# An Antibody Fv at the Surface of a DUF6916 Protein

Our target was a DUF6916 domain-containing protein from Acidobacteriota.

Target sequence: MPAPLTEEEFSKHQGTKFHARLDAYETDLDLTEVKGYSAGASEQSGMERFSVFFSGPGEPFLPQGIYQMSHERMGEFELFLVPIAGDEKAFRYEAVFNYFKSEPPAVAGGQVE

Starting Fv, numbered sequentially along each chain: VH: EVKLEESGGGLVQPGGSMKLSCVASRFPFWLYDINWVRQSPEKGLEWVAQIEPELGGYATHYAESVKGRFTISRDDSKSSVYLQMNNLRAEDTGIYYCTGLDFKNWGQGTLVTVSA VL: DIVMTQAAPSVPVTPGESVSISCRSSKSVRYLYHNDNLYWFLQRPGQSPQLLIYRAFPRHSGVPDRFSGSGSGTAFTLRISRVEAEDVGVYYCMQAAQNPFTFGAGTKLELK

In silico complex, binder last:
């Protein structure tokens, strides 16, 4: 039942909100883009490679870190988020995925242990 | 155009002190870790120090080789980072770069020569 | 400390050729379950390092798509297709998975 953390699964939820939390830092982020890297080298390596991009408000700013994420359909999971652009109106964040296609990451039973 | 510029390098005797500056322009300086990295023919590229942004409590981190001798600091109102270097040694000789925004931006470097 | 090893100190290449540069780490540079904190830089003669690839494979803005990164964990490769004269320089890998951040010794790309 847990959603796999794959390019395909994130793509289904583009335009939806994810809640991010780490200590005092908490906000809703919009999933704005899922970018795949389907170059032939990635296919030869057996690796799946993609980035997911989020947009958040100008306040609060989320510093780089490991955030507890929750989403209505994908459940709860951790992501390493990195701010890549922003100003007083909005910030943009990236999470980069690099994993073997035979072992995709997933949310285990709706619990992260 | 994001620009980082180092200054303050020069010739100094062993045991001496020197302060390097790094000034940023068009850079959301206050949001990011800033690092000093040095380069020498003998050791190549070597990470020296990092200072976290205000939101990270301005926490500082140092390579073991410089701990206790170097102090990194920042002044966000001036978009500047500093590296105070004390008790300098010959092995501290090199080109010193500041770098930020997840290592996307590097200055041109400032040369530090520690020689008798 | 994580030791970064670039086995080839130099690689000669003919213009238009493709080349691969290897980097190995003494410990995994995987950061959390989904990310590798592995960076590739080019340093051209007389210039500071410039970022090419961050976190194993994404290209920094403005980097041509003939540069590609691959690998995971402890073994990584930078591939340069259709090498051009402007690609001459020294290529460094760096890990930022744990302090101290560490660099490889570099691989010099030379045109024949």
């Amino acid at each position: 039942m847990p959603a796999p953390l794959t390019e395909e699964e994130f793509s289904k939820h583009q335009g939806t909100k994810f809640h991010a939390r780490l200590d005092a830092y908490e906000t809703d982020l919009d999933l704005t883009e899922v970018k795949g890297y389907s170059a032939g080298a990635s296919e030869q390596s057996g690796m799946e490679r993609f980035s997911v991009f989020f947009s958040g408000p100008g306040e609060p700013f989320l510093p780089q870190g490991i955030y507890q994420m929750s989403h209505e359909r994908m459940g709860e999971f951790e992501l390493f988020l990195v701010p890549i652009a922003g100003d007083e109106k909005a910030f943009r964040y990236e999470a980069v995925f690099n994993y073997f296609k035979s072992e995709p990451p997933a949310v285990a039973g709706g619990q992260v242990e | 155009e994001v620009k980082l510029e180092e200054s303050g390098g020069g010739l100094v005797q062993p045991g001496g002190s020197m302060k390097l500056s790094c000034v940023a322009s068009r850079f959301p300086f206050w949001l990011y870790d800033i690092n000093w990295v040095r380069q020498s023919p003998e050791k190549g590229l070597e990470w020296v120090a990092q200072i976290e942004p205000e939101l990270g409590g301005y926490a500082t981190h140092y390579a073991e080789s410089v701990k206790g001798r170097f102090t990194i600091s920042r002044d966000d109102s001036k978009s500047s980072v500093y590296l105070q270097m004390n008790n300098l040694r010959a092995e501290d000789t090199g080109i010193y770069y500041c770098t930020g925004l997840d290592f996307k931006n590097w200055g041109q470097g400032t040369l530090v020569t520690v020689s008798a | 400390d994580i030791v970064m090893t670039q086995a080839a100190p130099s690689v000669p290449v003919t213009p238009g050729e493709s080349v691969s540069i290897s980097c190995r780490s003494s410990k995994s540079v995987r950061y959390l379950y989904h990310n590798d904190n592995l960076y590739w830089f080019l340093q051209r003669p007389g210039q500071s390092p410039q970022l090419l690839i961050y976190r194993a494979f994404p290209r920094h803005s403005g980097v041509p798509d003939r540069f590609s990164g691959s690998g995971s964990g402890t073994a990584f490769t930078l591939r340069i297709s259709r090498v051009e004269a402007e690609d001459v320089g020294v290529y460094y890998c760096m890990q930022a998975a744990q302090n101290p951040f560490t660099f490889g010794a570099g691989t010099k790309l030379e045109l024949k």

Every structure and outcome here reflects a computer prediction of the interface, not a laboratory measurement.

## The light-chain loops and heavy CDR-H2

The first mutant carried light R55S and P58Y, both in CDR-L2, and was predicted to be a far looser binder than the start, which remained our working design. Light R55 had rested against target V82 and V96, and light P58 against target V96. The mutant could not be placed reliably, so we can only infer that shortening the arginine, replacing the rigid proline, or both, disturbed this hydrophobic contact.

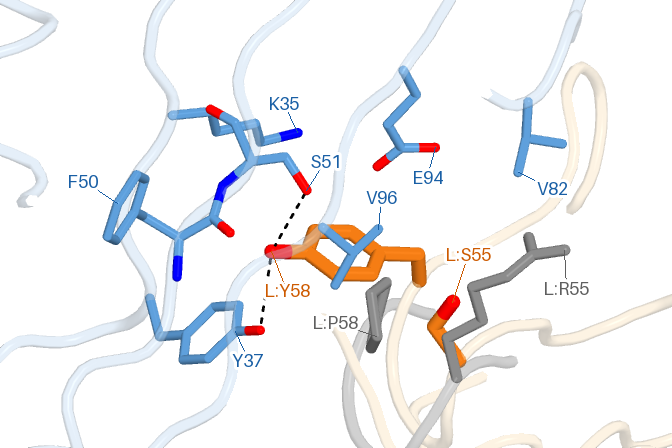
Light R55S and P58Y are shown near target Y37, V82, E94 and V96, with old side chains gray, new ones orange and target residues blue. Dashes in these pictures mark polar contacts in a single prediction; the discussion ignores those that don't recur across predictions.

The mutant bearing heavy L55Y in CDR-H2, light N35Y in CDR-L1 and light F57L in CDR-L2 fell far short of the working design in the prediction. Heavy L55 had met target Y25 and F61, light N35 had touched target F80, and light F57 had nestled among target Y37, R49, F50 and V96 through N98. No dependable arrangement emerged, though leucine may have been too small for that broad site.

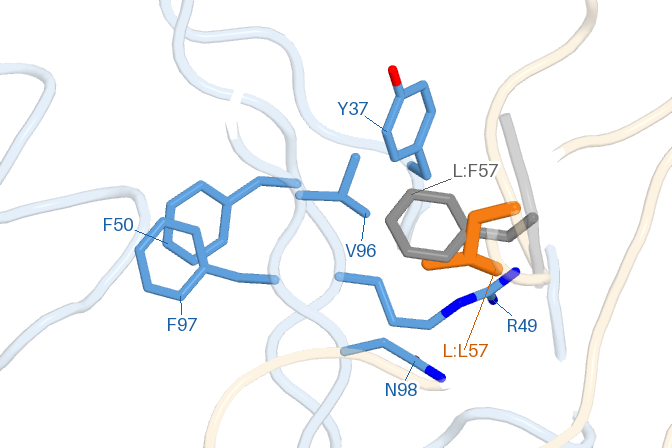
Light F57L is shown among target Y37, R49, F50, V96, F97 and N98.

Grafting light H34L and N35G onto CDR-L1 loosened the predicted grip. The histidine side chain had hydrogen-bonded to the backbone of target F80 and V96, which leucine cannot do, and glycine removed the side chain lying against target F80. Either loss could have mattered, but the mutant's position was uncertain.

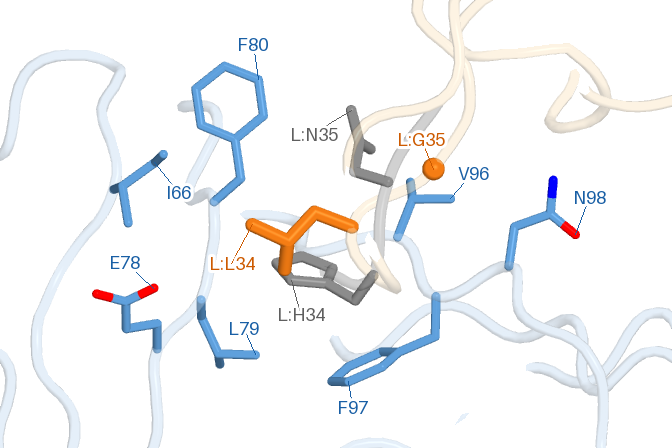
Light H34L and N35G appear beside target L79, F80, V96 and N98.

Heavy L55A with light R55N likely made a looser binder than the working design. The alanine touched target Y25 and P63 but lost F61, and heavy E54 took over hydrogen bonding to target Y25. The asparagine kept target V96 but no longer reached V82. Both shorter side chains seem to have surrendered useful nonpolar contact.

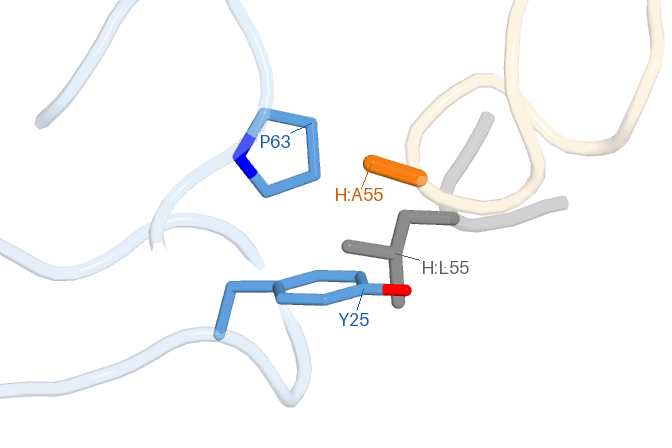
Heavy L55A is shown near target Y25 and P63, with the old binder laid onto the new pose.

## Around target N98

The mutant with light Y33K and D36N, both in CDR-L1, was computed to do far worse than the working design. Light Y33 had contacted target L5, E78 and P105, while light D36 had hydrogen-bonded to target N98. Both mutations made the loop more positive, but without a trustworthy complex we could not tell whether charge was responsible.

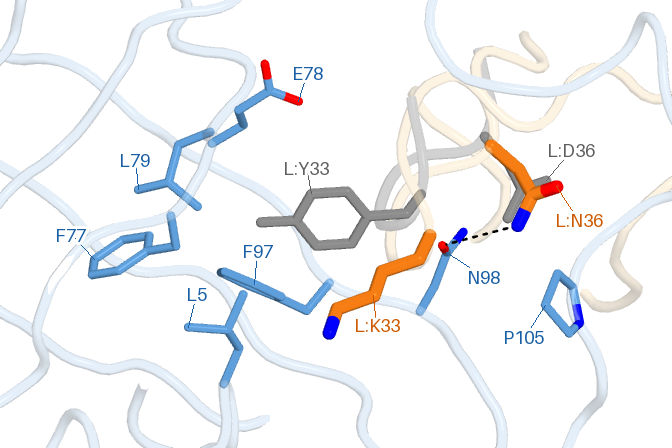
Light Y33K and D36N appear with target L5, E78, N98 and P105.

Adding light L32K, Y33W and F57L weakened the modelled hold. Light L32 had covered target I66, E78, L79 and F80, whereas lysine kept only I66. The tryptophan retained only target P105, and the leucine lost target F50, V96 and F97. Even the unchanged light H34 traded its hydrogen bonds to the backbone of target F80 and V96 for bonding at E78, suggesting that CDR-L1 had shifted.

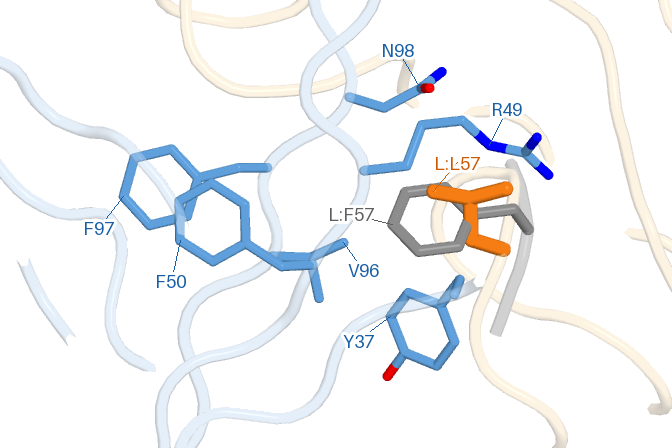
Light F57L is drawn against target Y37, R49, F50 and V96 through N98.

Light R30K in CDR-L1, Y54V in the framework and F57H in CDR-L2 were together expected to give a much looser binder. Light R30 had hydrogen-bonded to the backbone of target N98, and light Y54 to target E94. No clear binding mode remained. Valine cannot supply tyrosine's hydroxyl, and histidine is smaller and more polar than phenylalanine, so both were plausible causes.

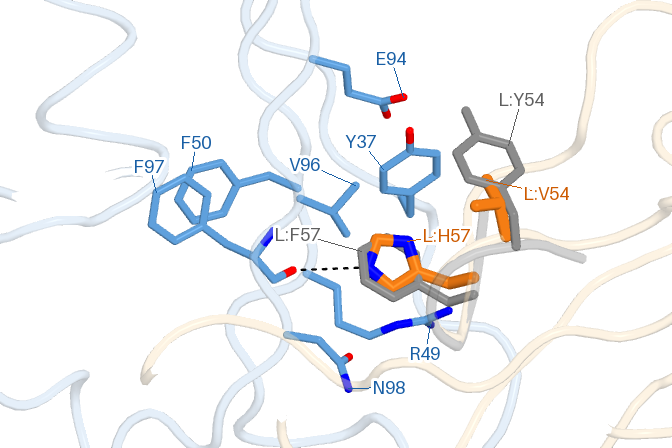
Light F57H and Y54V appear near target Y37, F50, E94 and V96.

## Along the target strand from E78 to F80

The mutant bearing light N35F and R55W underperformed the working design in the prediction. The phenylalanine kept target F80 and added V96, while the tryptophan kept target V82 and V96 and added E94. However, light L32 came off target F80, and light Y33 stopped packing against target E78. The larger rings may have gained their contacts by displacing their neighbours.

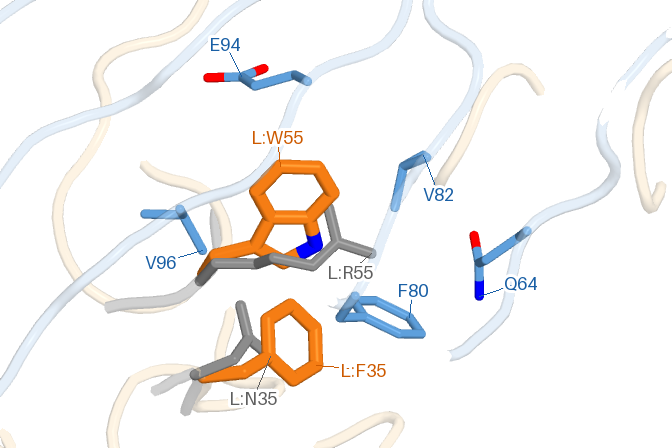
Light R55W and N35F are shown with target F80, V82, E94 and V96.

Grafting light H34Y and N35V onto the working design improved its predicted grip. The tyrosine preserved the backbone-to-backbone hydrogen bond with target N98, bonded to the backbone of target E78, and lay against target F97, Y99 and P105. Valine offered target F80 a compact nonpolar partner. Light Y33 let go of target L5 and E78, so the new tyrosine may have taken over part of its role. Both mutations were carried forward.

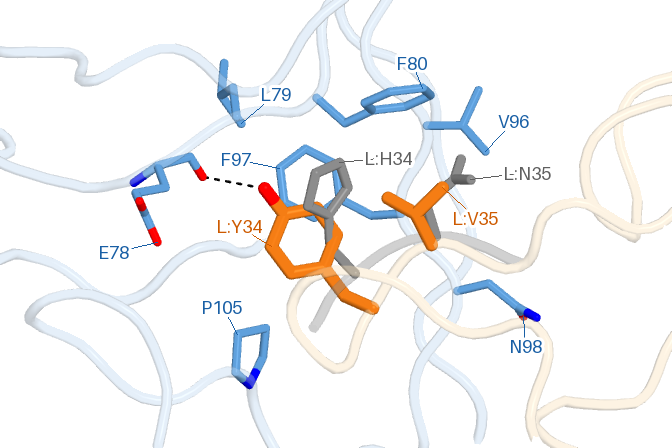
Light H34Y and N35V appear among target E78, F80, F97, N98 and P105.

Light R30T and N37F, both in CDR-L1, likely gave a looser binder than this new working design. Threonine lost the arginine's hydrogen bond to the backbone of target N98, presumably for lack of reach. Phenylalanine turned a glancing contact with target F80 into a firm one, but light Y31 lost that same partner. Heavy Y32 settled against target P83, apparently without compensating.

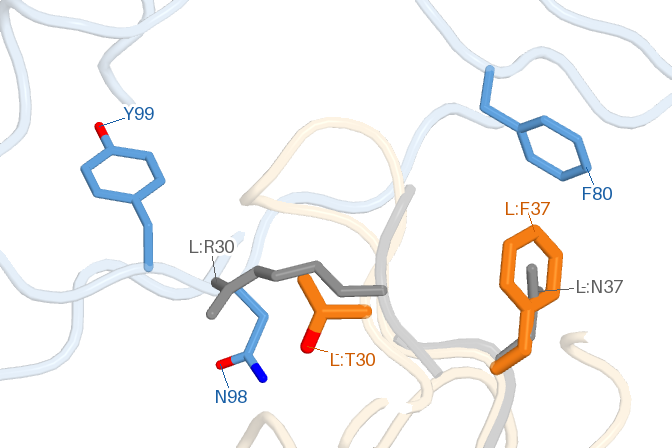
Light R30T and N37F are drawn with target F80, N98 and Y99.

The mutant carrying heavy Y32F in CDR-H1, with light Y31L and Y33G in CDR-L1, was predicted to outperform the working design and replaced it. Heavy F32 sat against target P83, which the tyrosine had only grazed, and light L31 kept target F80. Glycine gave up light Y33's contact with target G110. Meanwhile, light Y34 gained target L79 and a hydrogen bond to the backbone of target F80, and heavy L55 packed against target Y25. Perhaps glycine let the loop seat better, though no mutation was tested alone.

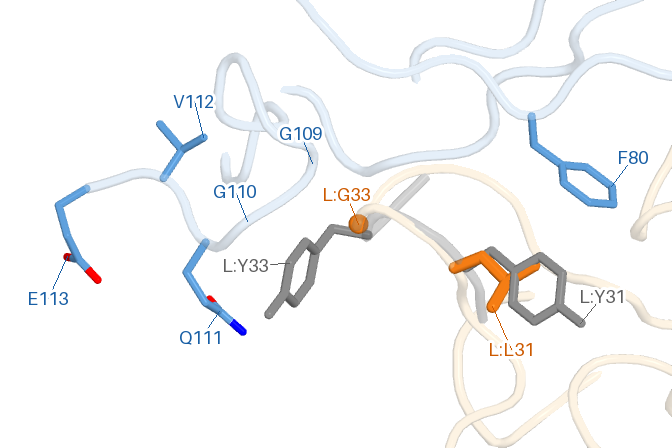
Light Y33G and Y31L appear with target F80 and G109 through E113.

Introducing light Y34F, V35F and R55K sharply loosened the computed grip, leaving no reliable placement. Removing the hydroxyl of light Y34 ruled out its side-chain hydrogen bonds to the backbone of target E78 and F80. A ring at light 35 may also have crowded target F80 and V96, while lysine may have altered light 55's contact with target V96.

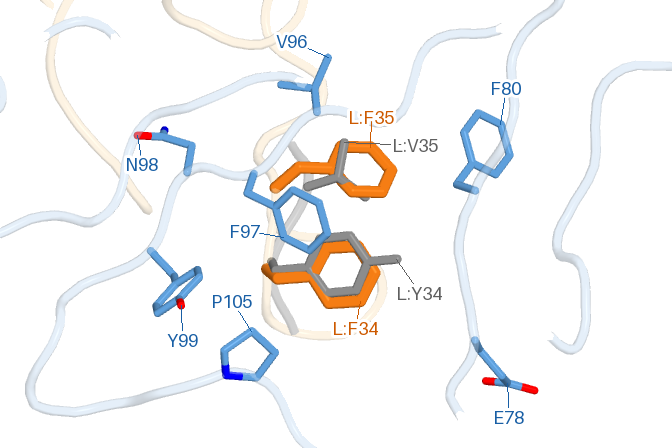
Light Y34F and V35F are shown near target E78, F80, V96 and Y99.

## CDR-L1 and the surrounding contacts

Heavy I34M in CDR-H1 with light R30K likely made a tighter binder, and both joined the working design. Heavy 34 had no lasting target contact before or after. The lysine kept the hydrogen bond to the backbone of target N98 but lost the packing against Y99, while light L31 gained target I66. These small changes did not clearly explain the improvement.

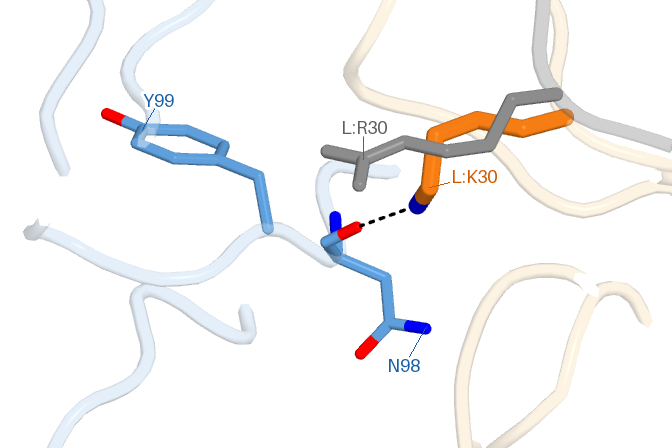
Light R30K appears beside target N98 and Y99.

The mutant bearing heavy D102N in CDR-H3, with light L32F and V35L, trailed the working design by a wide predicted margin. Heavy 102 still only brushed the target, and light 35 kept target F80 and V96. But light F32 lost target E78 and L79, light L31 left target I66 and F80, and light Y34 lost its bond to target E78. Extra bulk may have pried the loop away.

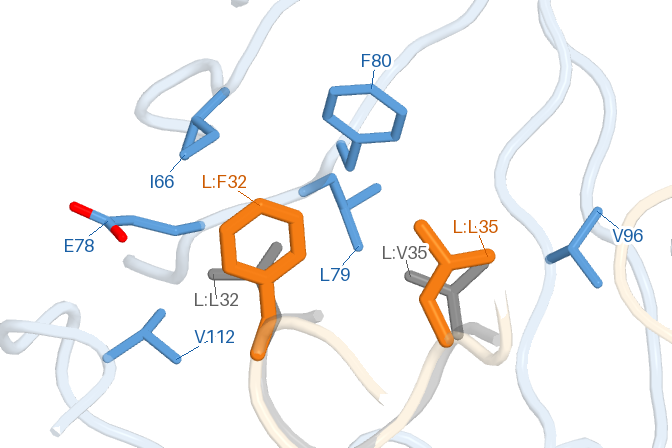
Light L32F and V35L are drawn with target I66, E78, L79, F80 and V96.

Putting light Y34F, V35I and Y54F into the working design greatly weakened its modelled hold. Both rings retained most or all of their packing, but the hydrogen bonds to target E94 and to the backbone of target E78 and F80 vanished. Light 34 and 35 also lost target V96, and light L31 lost target I66. The missing hydroxyls were a likely cause, although isoleucine could have contributed.

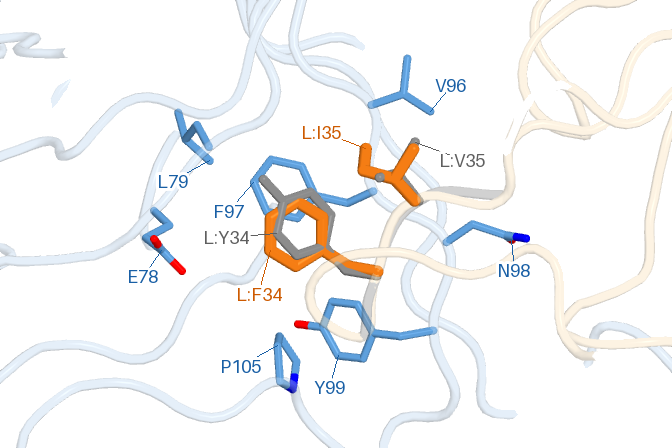
Light Y34F and V35I appear among target E78, L79, V96, F97 and Y99.

Heavy L55M with light L31G and Y54E was predicted to bind far more loosely than the working design. Methionine traded target F61 for Y25 and P63, glycine abandoned target I66 and F80, and light V35 lost target V96. The glutamate put a negative charge beside target E94, probably turning a hydrogen bond into repulsion.

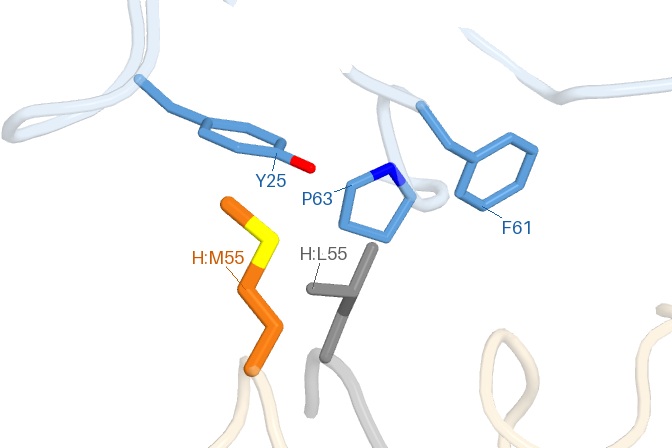
Heavy L55M is shown with target Y25, F61 and P63.

## The whole interface

The best design combined heavy Y32F and I34M with light R30K, Y31L, Y33G, H34Y and N35V. It was predicted to bind far better than the start, with a confidently modelled interface.

Its sequence was: VH: EVKLEESGGGLVQPGGSMKLSCVASRFPFWLFDMNWVRQSPEKGLEWVAQIEPELGGYATHYAESVKGRFTISRDDSKSSVYLQMNNLRAEDTGIYYCTGLDFKNWGQGTLVTVSA VL: DIVMTQAAPSVPVTPGESVSISCRSSKSVKLLGYVDNLYWFLQRPGQSPQLLIYRAFPRHSGVPDRFSGSGSGTAFTLRISRVEAEDVGVYYCMQAAQNPFTFGAGTKLELK

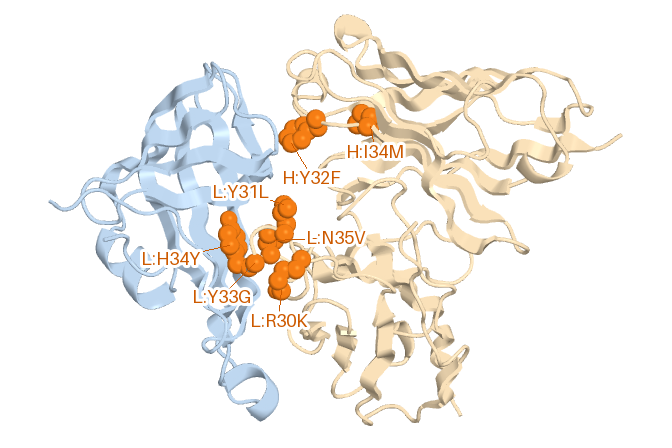
The whole final complex is shown with the target pale blue, the binder pale orange and side chains that differ from the start as orange spheres.

So what did this target want? Mutations always came in groups, so preferences at single positions remain inferences. The predictions favored a light chain that hydrogen-bonded to exposed target backbone and surrounded those bonds with snug nonpolar packing. At the centre was tyrosine at light 34, bonding to target E78 and F80 through its hydroxyl and to target N98 through its backbone. Around it, they favored leucines at light 31 and 32 over target I66 and F80, glycine at light 33, and a compact valine at light 35.

They also favored a long hydrogen-bond donor at light 30 and aspartate at light 36 for target N98, tyrosine at light 54 for target E94, and light R55, F57 and P58 around target V96. The heavy chain supplied hydrophobic support, with L31 and L55 against target F61 and heavy F32 against target P83.

The predictions went against mutants that stripped the hydroxyls from light 34 and 54, enlarged light 32, went beyond valine in size at light 35, shrank light 57, or set an acid beside target E94. An added contact was no bargain when it came with the loss of its neighbours' hold on the target.